Designing a minibinder against a nucleotidyl transferase domain

The site on this polymerase nucleotidyl transferase domain-containing protein, from an unclassified Spirochaetota bacterium, is chemically mixed. Aromatic and aliphatic side chains lie beside arginines and a short strand, so a binder must cover greasy surface while satisfying the polar groups around it. Every structure and outcome here is computed, and none has been measured.

Target: MDKSIHQSLKDVFPFLKEKFGVSRIAVFGSTAKGAMMPDSDIDMVIEFEHPLGLEFYDLNRFLRNYLHRRVDILTPEGLKSIRSERIKRSIMESLIYV

Starting 86-residue binder: MLSEEEILERLRELARRAREEGGEAVDPEEYRLRVRVQRRPKYGVNRLVIYLPLDEEGLERLAAAIFEQEELGVRSTVSMRVVRKQ

Co-folded model of the target and the binder:
């Protein structure tokens, strides 16, 4: 995992838990593989203690501003919804938890 | 890509139809909108359920949020119905 992104997420995790009910964060894709390009998006799976409504958009905006990169957030339900078993398995095998 | 105002107008139409289907006595003190949003990020589909008061401010906030997401390449499909609070 990119060490700067990893540390940034560790630093902000208590705030995310308190403000948005985030229970766990994982990254995948280029961030997890240490293959980030300067403009790469950060692909994440985020677990919540409770469902979010409009606050989901606030979370997305916060992370984009905090990490200075576009963030693509997937929930566990969203991960399960992926129809391609090959893609789903590839993501699950590449998950790195913060 | 739709503008924020075009998205808002579509949300207004959905809300109007939902209120008509809700029947004659849609009291804002007793009822709210139940909004389902299917977000399509790069992978999978994220489903959000959002409860909004029967007012303009909630629709404006949702339109702005959807517009921001679509600028980032995340498409949204929306449906609504009126439900009793609680």
């Amino acid at each position: 995992m990119d060490k700067s992104i990893h540390q940034s997420l560790k630093d902000v995790f208590p705030f995310l838990k308190e403000k948005f009910g985030v229970s766990r964060i994982a990254v995948f894709g280029s961030t997890a593989k240490g293959a980030m390009m300067p403009d790469s998006d950060i692909d994440m799976v985020i677990e919540f203690e409770h469902p979010l409504g409009l606050e989901f958009y606030d979370l997305n905006r916060f992370l984009r501003n905090y990490l200075h990169r576009r963030v693509d957030i997937l929930t566990p339900e969203g991960l399960k919804s992926i129809r391609s078993e090959r893609i789903k398995r590839s993501i699950m095998e590449s998950l790195i938890y913060v | 890509m739709l503008s924020e105002e075009e998205i808002l107008e579509r949300l207004r139409e959905l809300a109007r139809r939902a209120r008509e289907e809700g029947g004659e006595a849609v009291d804002p003190e007793e009822y709210r909108l139940r909004v389902r949003v299917q977000r399509r990020p790069k992978y999978g589909v994220n489903r959000l359920v959002i409860y909004l008061p029967l007012d303009e401010e909630g629709l404006e906030r949702l339109a702005a949020a959807i517009f921001e997401q679509e600028e980032l390449g995340v498409r949204s499909t929306v449906s609504m119905r009126v439900v009793r609070k609680q």

Edits are always to the binder. Each mutant is compared with the parent, the best design so far, which stays in place unless a mutant surpasses it.

1. Y43I, V45S and I50T are predicted to destabilize the complex. The binder's loop residue Y43 nestles among target F28, I82, I87 and I91, whereas isoleucine only grazes this patch, probably for lack of reach. Serine 45 still hydrogen-bonds to target S81, and threonine 50 still meets target G53 and L54.

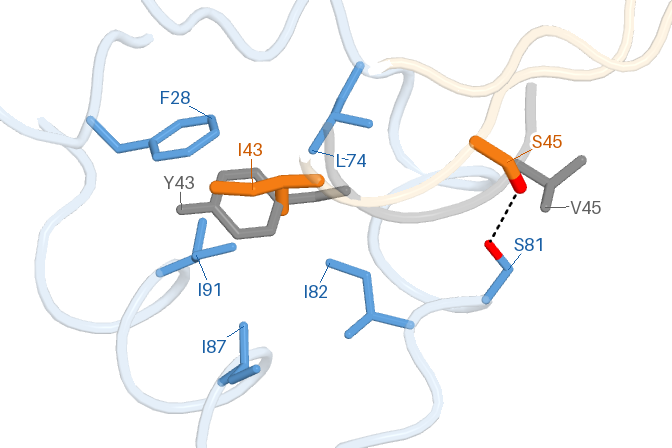
Y43I and V45S near target F28, S81, I82, I87 and I91, with old side chains gray, new ones orange and target residues blue. Dashes in these pictures mark polar contacts in a single prediction; the description keeps to bonds found in a majority of the models.

2. The L48F, E57G mutant scores below the parent. On the binder's second strand, phenylalanine covers target F56 and Y57 as leucine did. Binder R61 gains a salt bridge to target D58, but binder R39 loses target Y57. The glycine, away from the interface, may weaken the second helix.

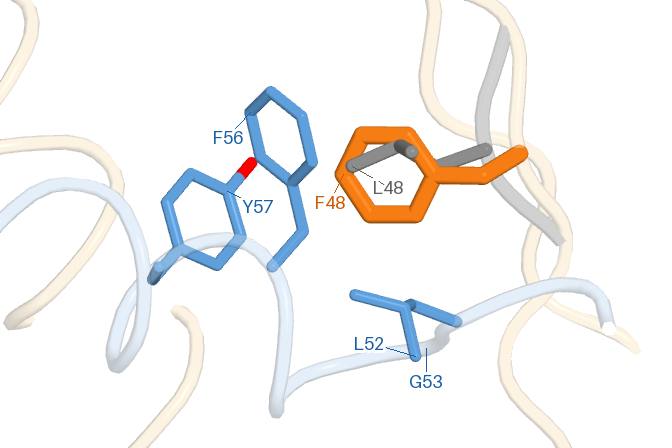
L48F beside target F56 and Y57.

3. With Y43D and A65M, the modelled interface deteriorates sharply, and the binder cannot be placed reliably. Aspartate would bring a charge into the tyrosine's hydrophobic patch, while methionine may crowd target Y57, against which the helical alanine rests.

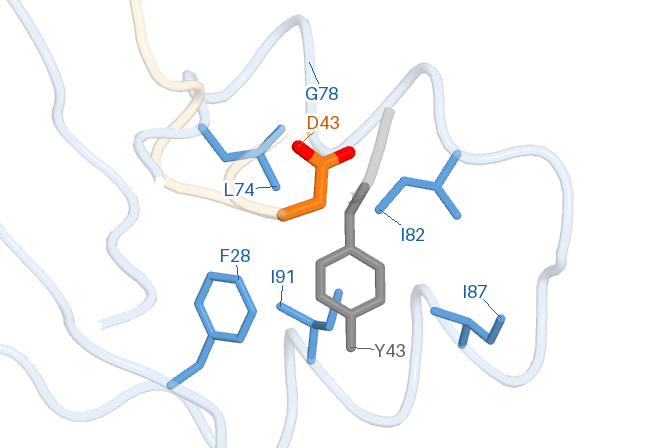
Y43D overlaid on the parent's pose, near target F28, I82, I87 and I91.

4. R47L, Q69K and L72I give a much poorer predicted binder with no dependable pose. In the parent's second helix, Q69 touches target Y57 and hydrogen-bonds to N60, while L72 lies against target R64 and R70. Lysine may be unwelcome near those arginines. Binder R47 only brushes target E77.

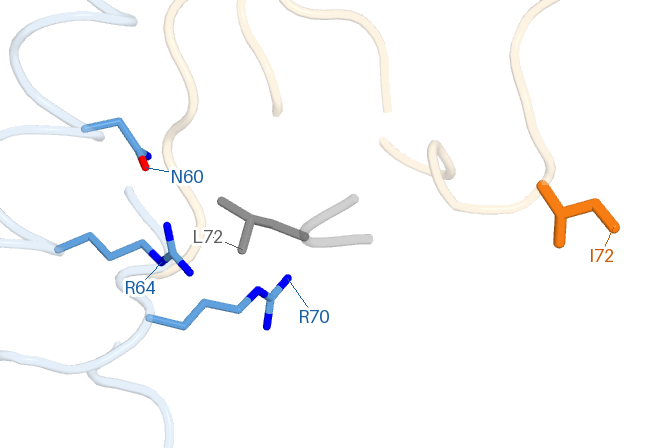
L72I overlaid on the parent's pose, beside target N60, R64 and R70.

5. R32V and E70S are predicted to stabilize the complex, and this mutant becomes the parent. Neither position holds a lasting contact with the target before or after, although binder L52 now reaches target L54. Valine suits a strand, so the benefit may arise within the binder's fold.

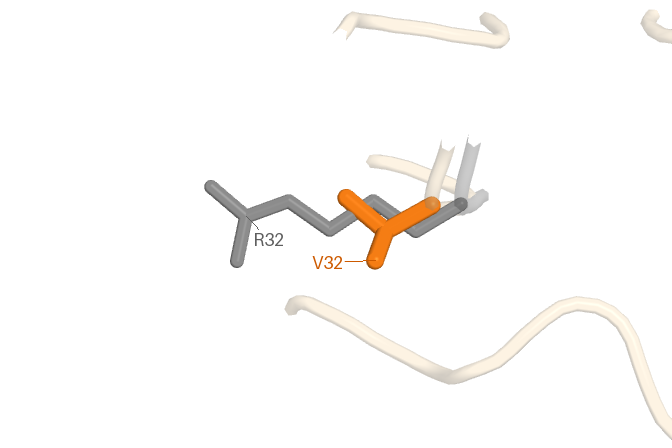
R32V, with no target residue close enough to draw.

6. The R40H, Q69M mutant is predicted to bind far more weakly. Methionine still touches target Y57 and N60 but cannot reproduce glutamine's hydrogen bond to N60. Loop position 40 stays clear of the target, so the lost bond is a plausible, though unisolated, cause.

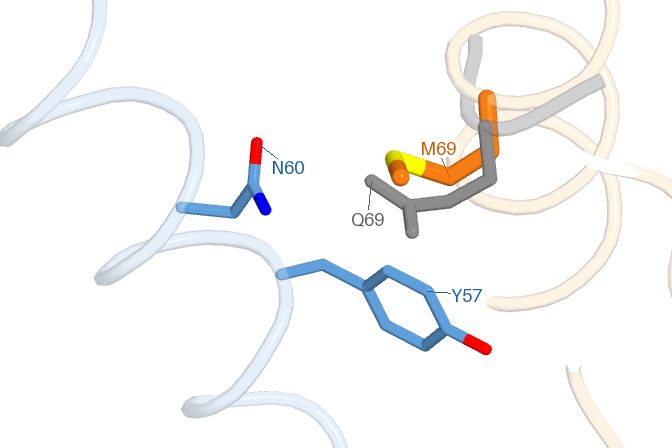
Q69M beside target Y57 and N60.

7. L48R, E71S and L72E score far below the parent, leaving the binding mode uncertain. Charges replace the leucines that meet target F56, Y57 and R70, and burying the new arginine is probably costly. The binder's original E71 barely reaches target R70.

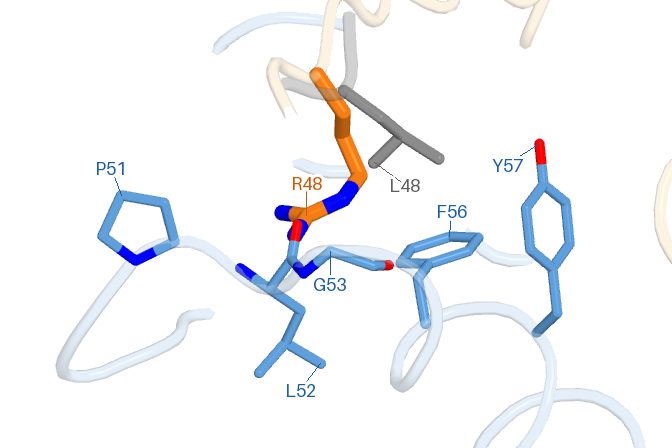
L48R overlaid on the parent's pose, near target F56 and Y57.

8. P28A, R39L and D55T make a better predicted binder, and all are carried forward. On the first strand, R39 touches target F56, whereas leucine covers both F56 and Y57, plausibly suiting these rings without bringing a charge. Binder K42 gains a backbone hydrogen bond to target D72, while binder L52 loses target L54. The other edits lie in loops off the interface, and their share is unknown.

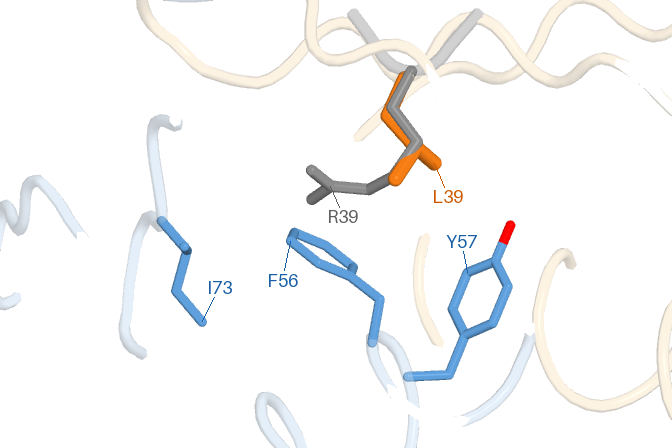
R39L beside target F56, Y57 and I73.

9. With E24D, L62F and Q86R, the modelled interface deteriorates. Helical L62 skims target L54 and Y57, while phenylalanine settles against Y57. Binder L52 regains target L54, but binder K42 loses its bond to target D72, suggesting a shift in seating. Positions 24 and 86 stay clear of the target.

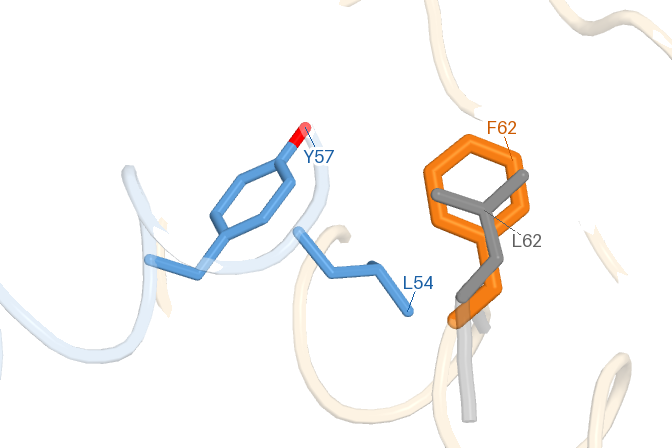
L62F near target L54 and Y57.

10. P41F, Y43L and V45H are predicted to destabilize the complex severely. In this binder loop, phenylalanine finds target L74 and histidine leans on target S81, keeping the backbone bond. Leucine, however, retains only target F28 from the tyrosine's patch, and the bond from binder K42 to target D72 disappears. The new contacts apparently cannot compensate.

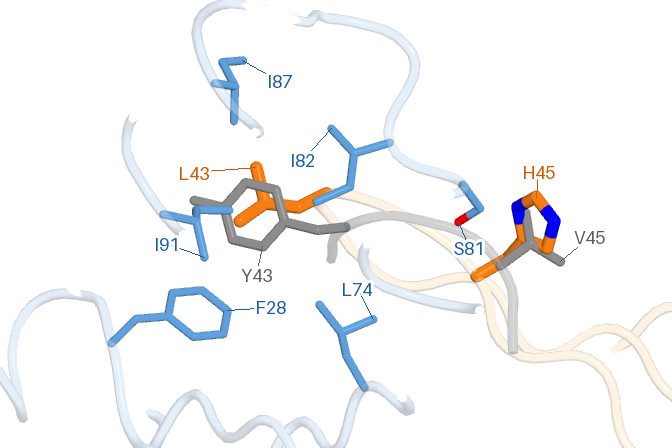
Y43L and V45H near target F28, S81, I82, I87 and I91.

11. The V45L, R47Q, Q69R mutant is a far poorer predicted binder, without a trustworthy pose. Binder V45 bonds to target S81 through its backbone, which leucine could in principle preserve, and R47 has no persistent contact. Arginine 69, replacing the glutamine against target Y57, may be repelled by the target's nearby arginines.

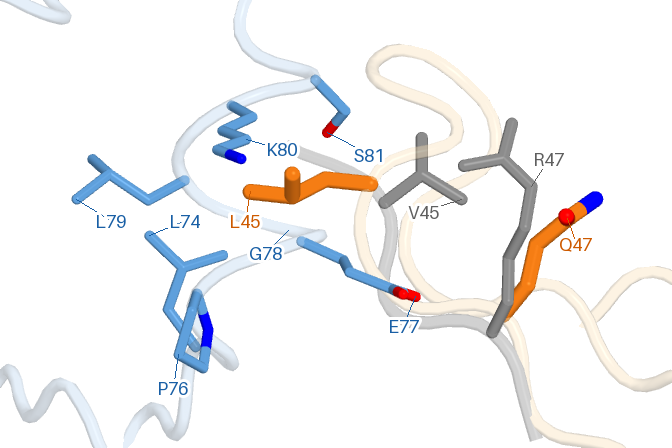
R47Q and V45L overlaid on the parent's pose, near target E77 and S81.

12. G44F and I50V score well below the parent, by a large margin. Phenylalanine presses against target L74 and I82, which glycine only approaches, and valine keeps target G53 and L54. Binder K42 trades its backbone bond to target D72 for a salt bridge to D41, and binder Y43 loses target F28 and I82. The added ring seems to displace the loop.

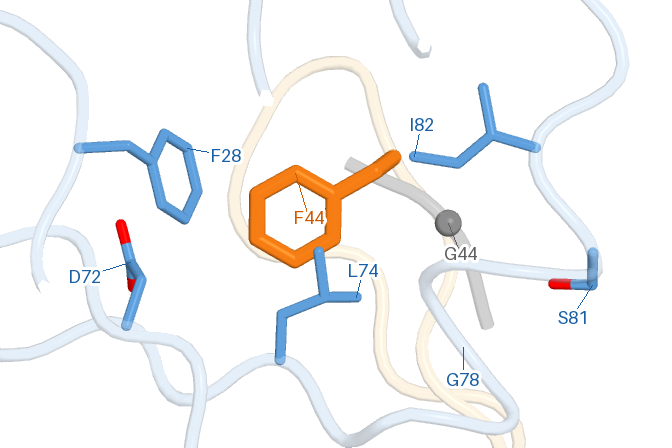
G44F among target F28, L74, S81 and I82.

13. V45Y, L62Y and E68W are predicted to weaken binding greatly, and no reliable arrangement emerges. Tryptophan cannot form the salt bridges that the binder's helical E68 makes with target R61 and R64. The tyrosines also add bulk near target S81 and Y57.

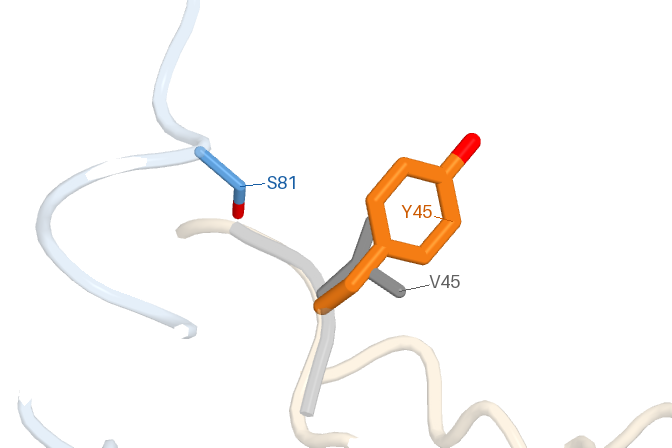
V45Y beside target S81.

14. With V37I and A65F, the modelled interface deteriorates drastically and the pose becomes uncertain. Binder V37 only grazes target Y57, and isoleucine is a modest change. Phenylalanine, like methionine earlier, probably needs more room than exists between position 65 and that target ring.

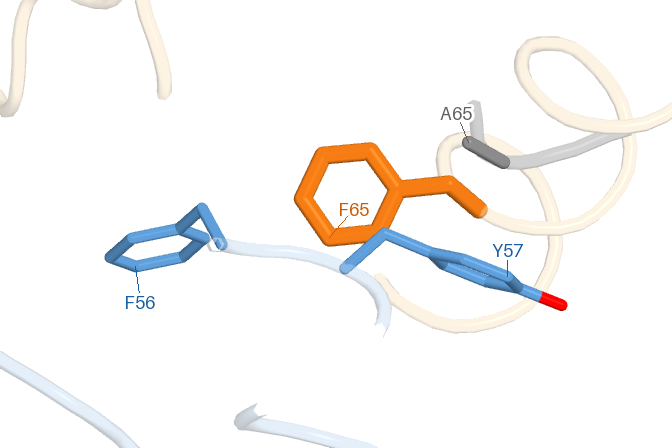
A65F near target F56 and Y57.

15. L39Y, R47H and L62N yield a much poorer predicted binder that cannot be docked with confidence. Tyrosine may be too large for leucine's place against target F56 and Y57, and asparagine puts a polar group near target L54. Binder R47 has no lasting contact to lose.

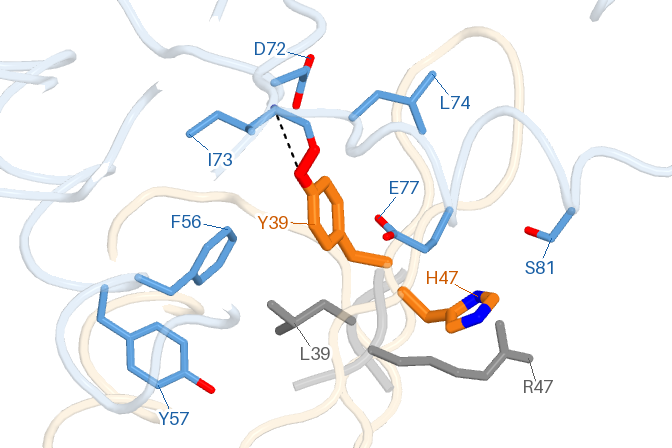
L39Y and R47H overlaid on the parent's pose, near target F56, Y57 and E77.

16. The Y43I, N46K mutant scores far below the parent and has no settled pose. Binder N46, on the second strand, hydrogen-bonds to the backbone of target I73 and T75 and rests against L74. Lysine is unlikely to match the short amide's geometry, and the tyrosine is lost as well.

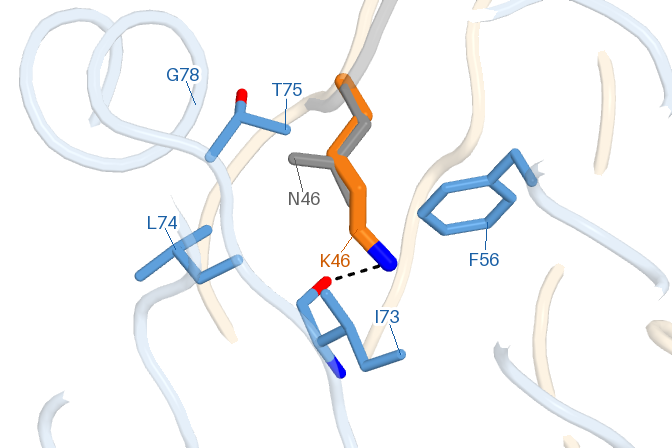
N46K overlaid on the parent's pose, near target I73, L74 and T75.

17. P41N, K42D and N46G are predicted to destabilize the complex greatly, again leaving placement doubtful. Glycine removes the amide that reads the target strand. Aspartate replaces the lysine that pairs with target D43, inviting repulsion, and losing proline may loosen the loop.

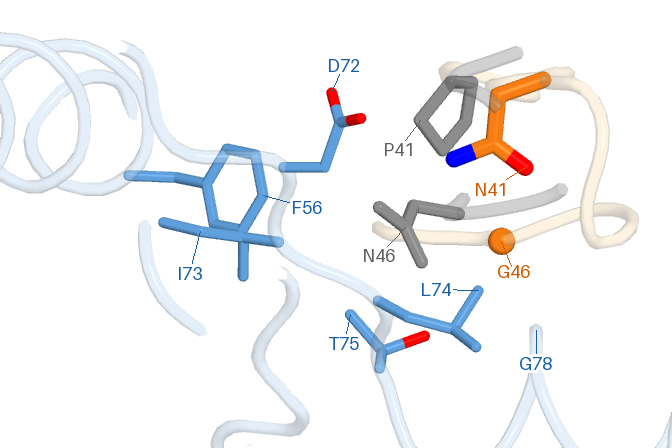
N46G and P41N overlaid on the parent's pose, near target D72, I73 and T75.

18. The L33Y, R36I, R40Y mutant is predicted to bind more tightly and becomes the parent. These positions, in the first strand and the following loop, make no sustained target contact before or after. Binder L52 regains target L54, but the contacts otherwise leave the gain unexplained.

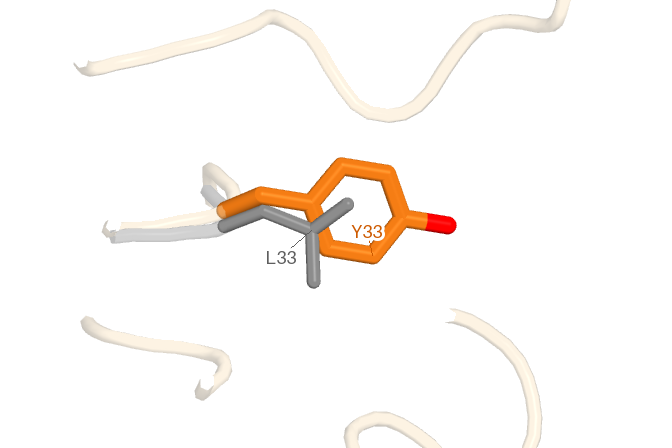
L33Y, with no target residue close enough to draw.

The best design carries P28A, R32V, L33Y, R36I, R39L, R40Y, D55T and E70S. It scores far above the start, with a confidently modelled interface.

Final sequence: MLSEEEILERLRELARRAREEGGEAVDAEEYVYRVIVQLYPKYGVNRLVIYLPLTEEGLERLAAAIFEQSELGVRSTVSMRVVRKQ

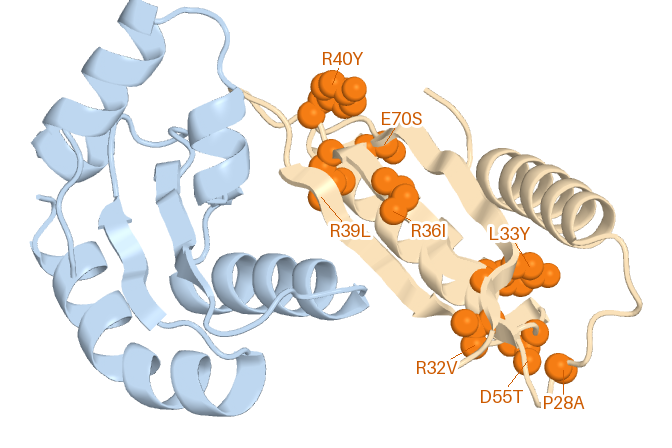
The final complex, with the target pale blue, the binder pale orange and side chains that differ from the start as orange spheres.

Because edits always come in groups, individual preferences remain inferences. The predictions favor covering target F56 and Y57 with leucines at binder positions 39 and 48 and a small alanine at 65, while binder I50 and L52 cover target L54. They favor tyrosine at 43 to span target F28, I82, I87 and I91, with glycine beside it and valine at 45, whose backbone bonds to target S81.

On the polar side, the models favor asparagine at 46 for the target's I73 to T75 backbone, and lysine at 42 near target D43 and D72. Along the binder's helix, they favor glutamate at 68 for target R61 and R64, glutamine at 69 against Y57, and leucine at 72 against R64 and R70. They disfavor charges in the hydrophobic patches, smaller side chains at 43, extra bulk at 44 or 65, and positive charge at 69.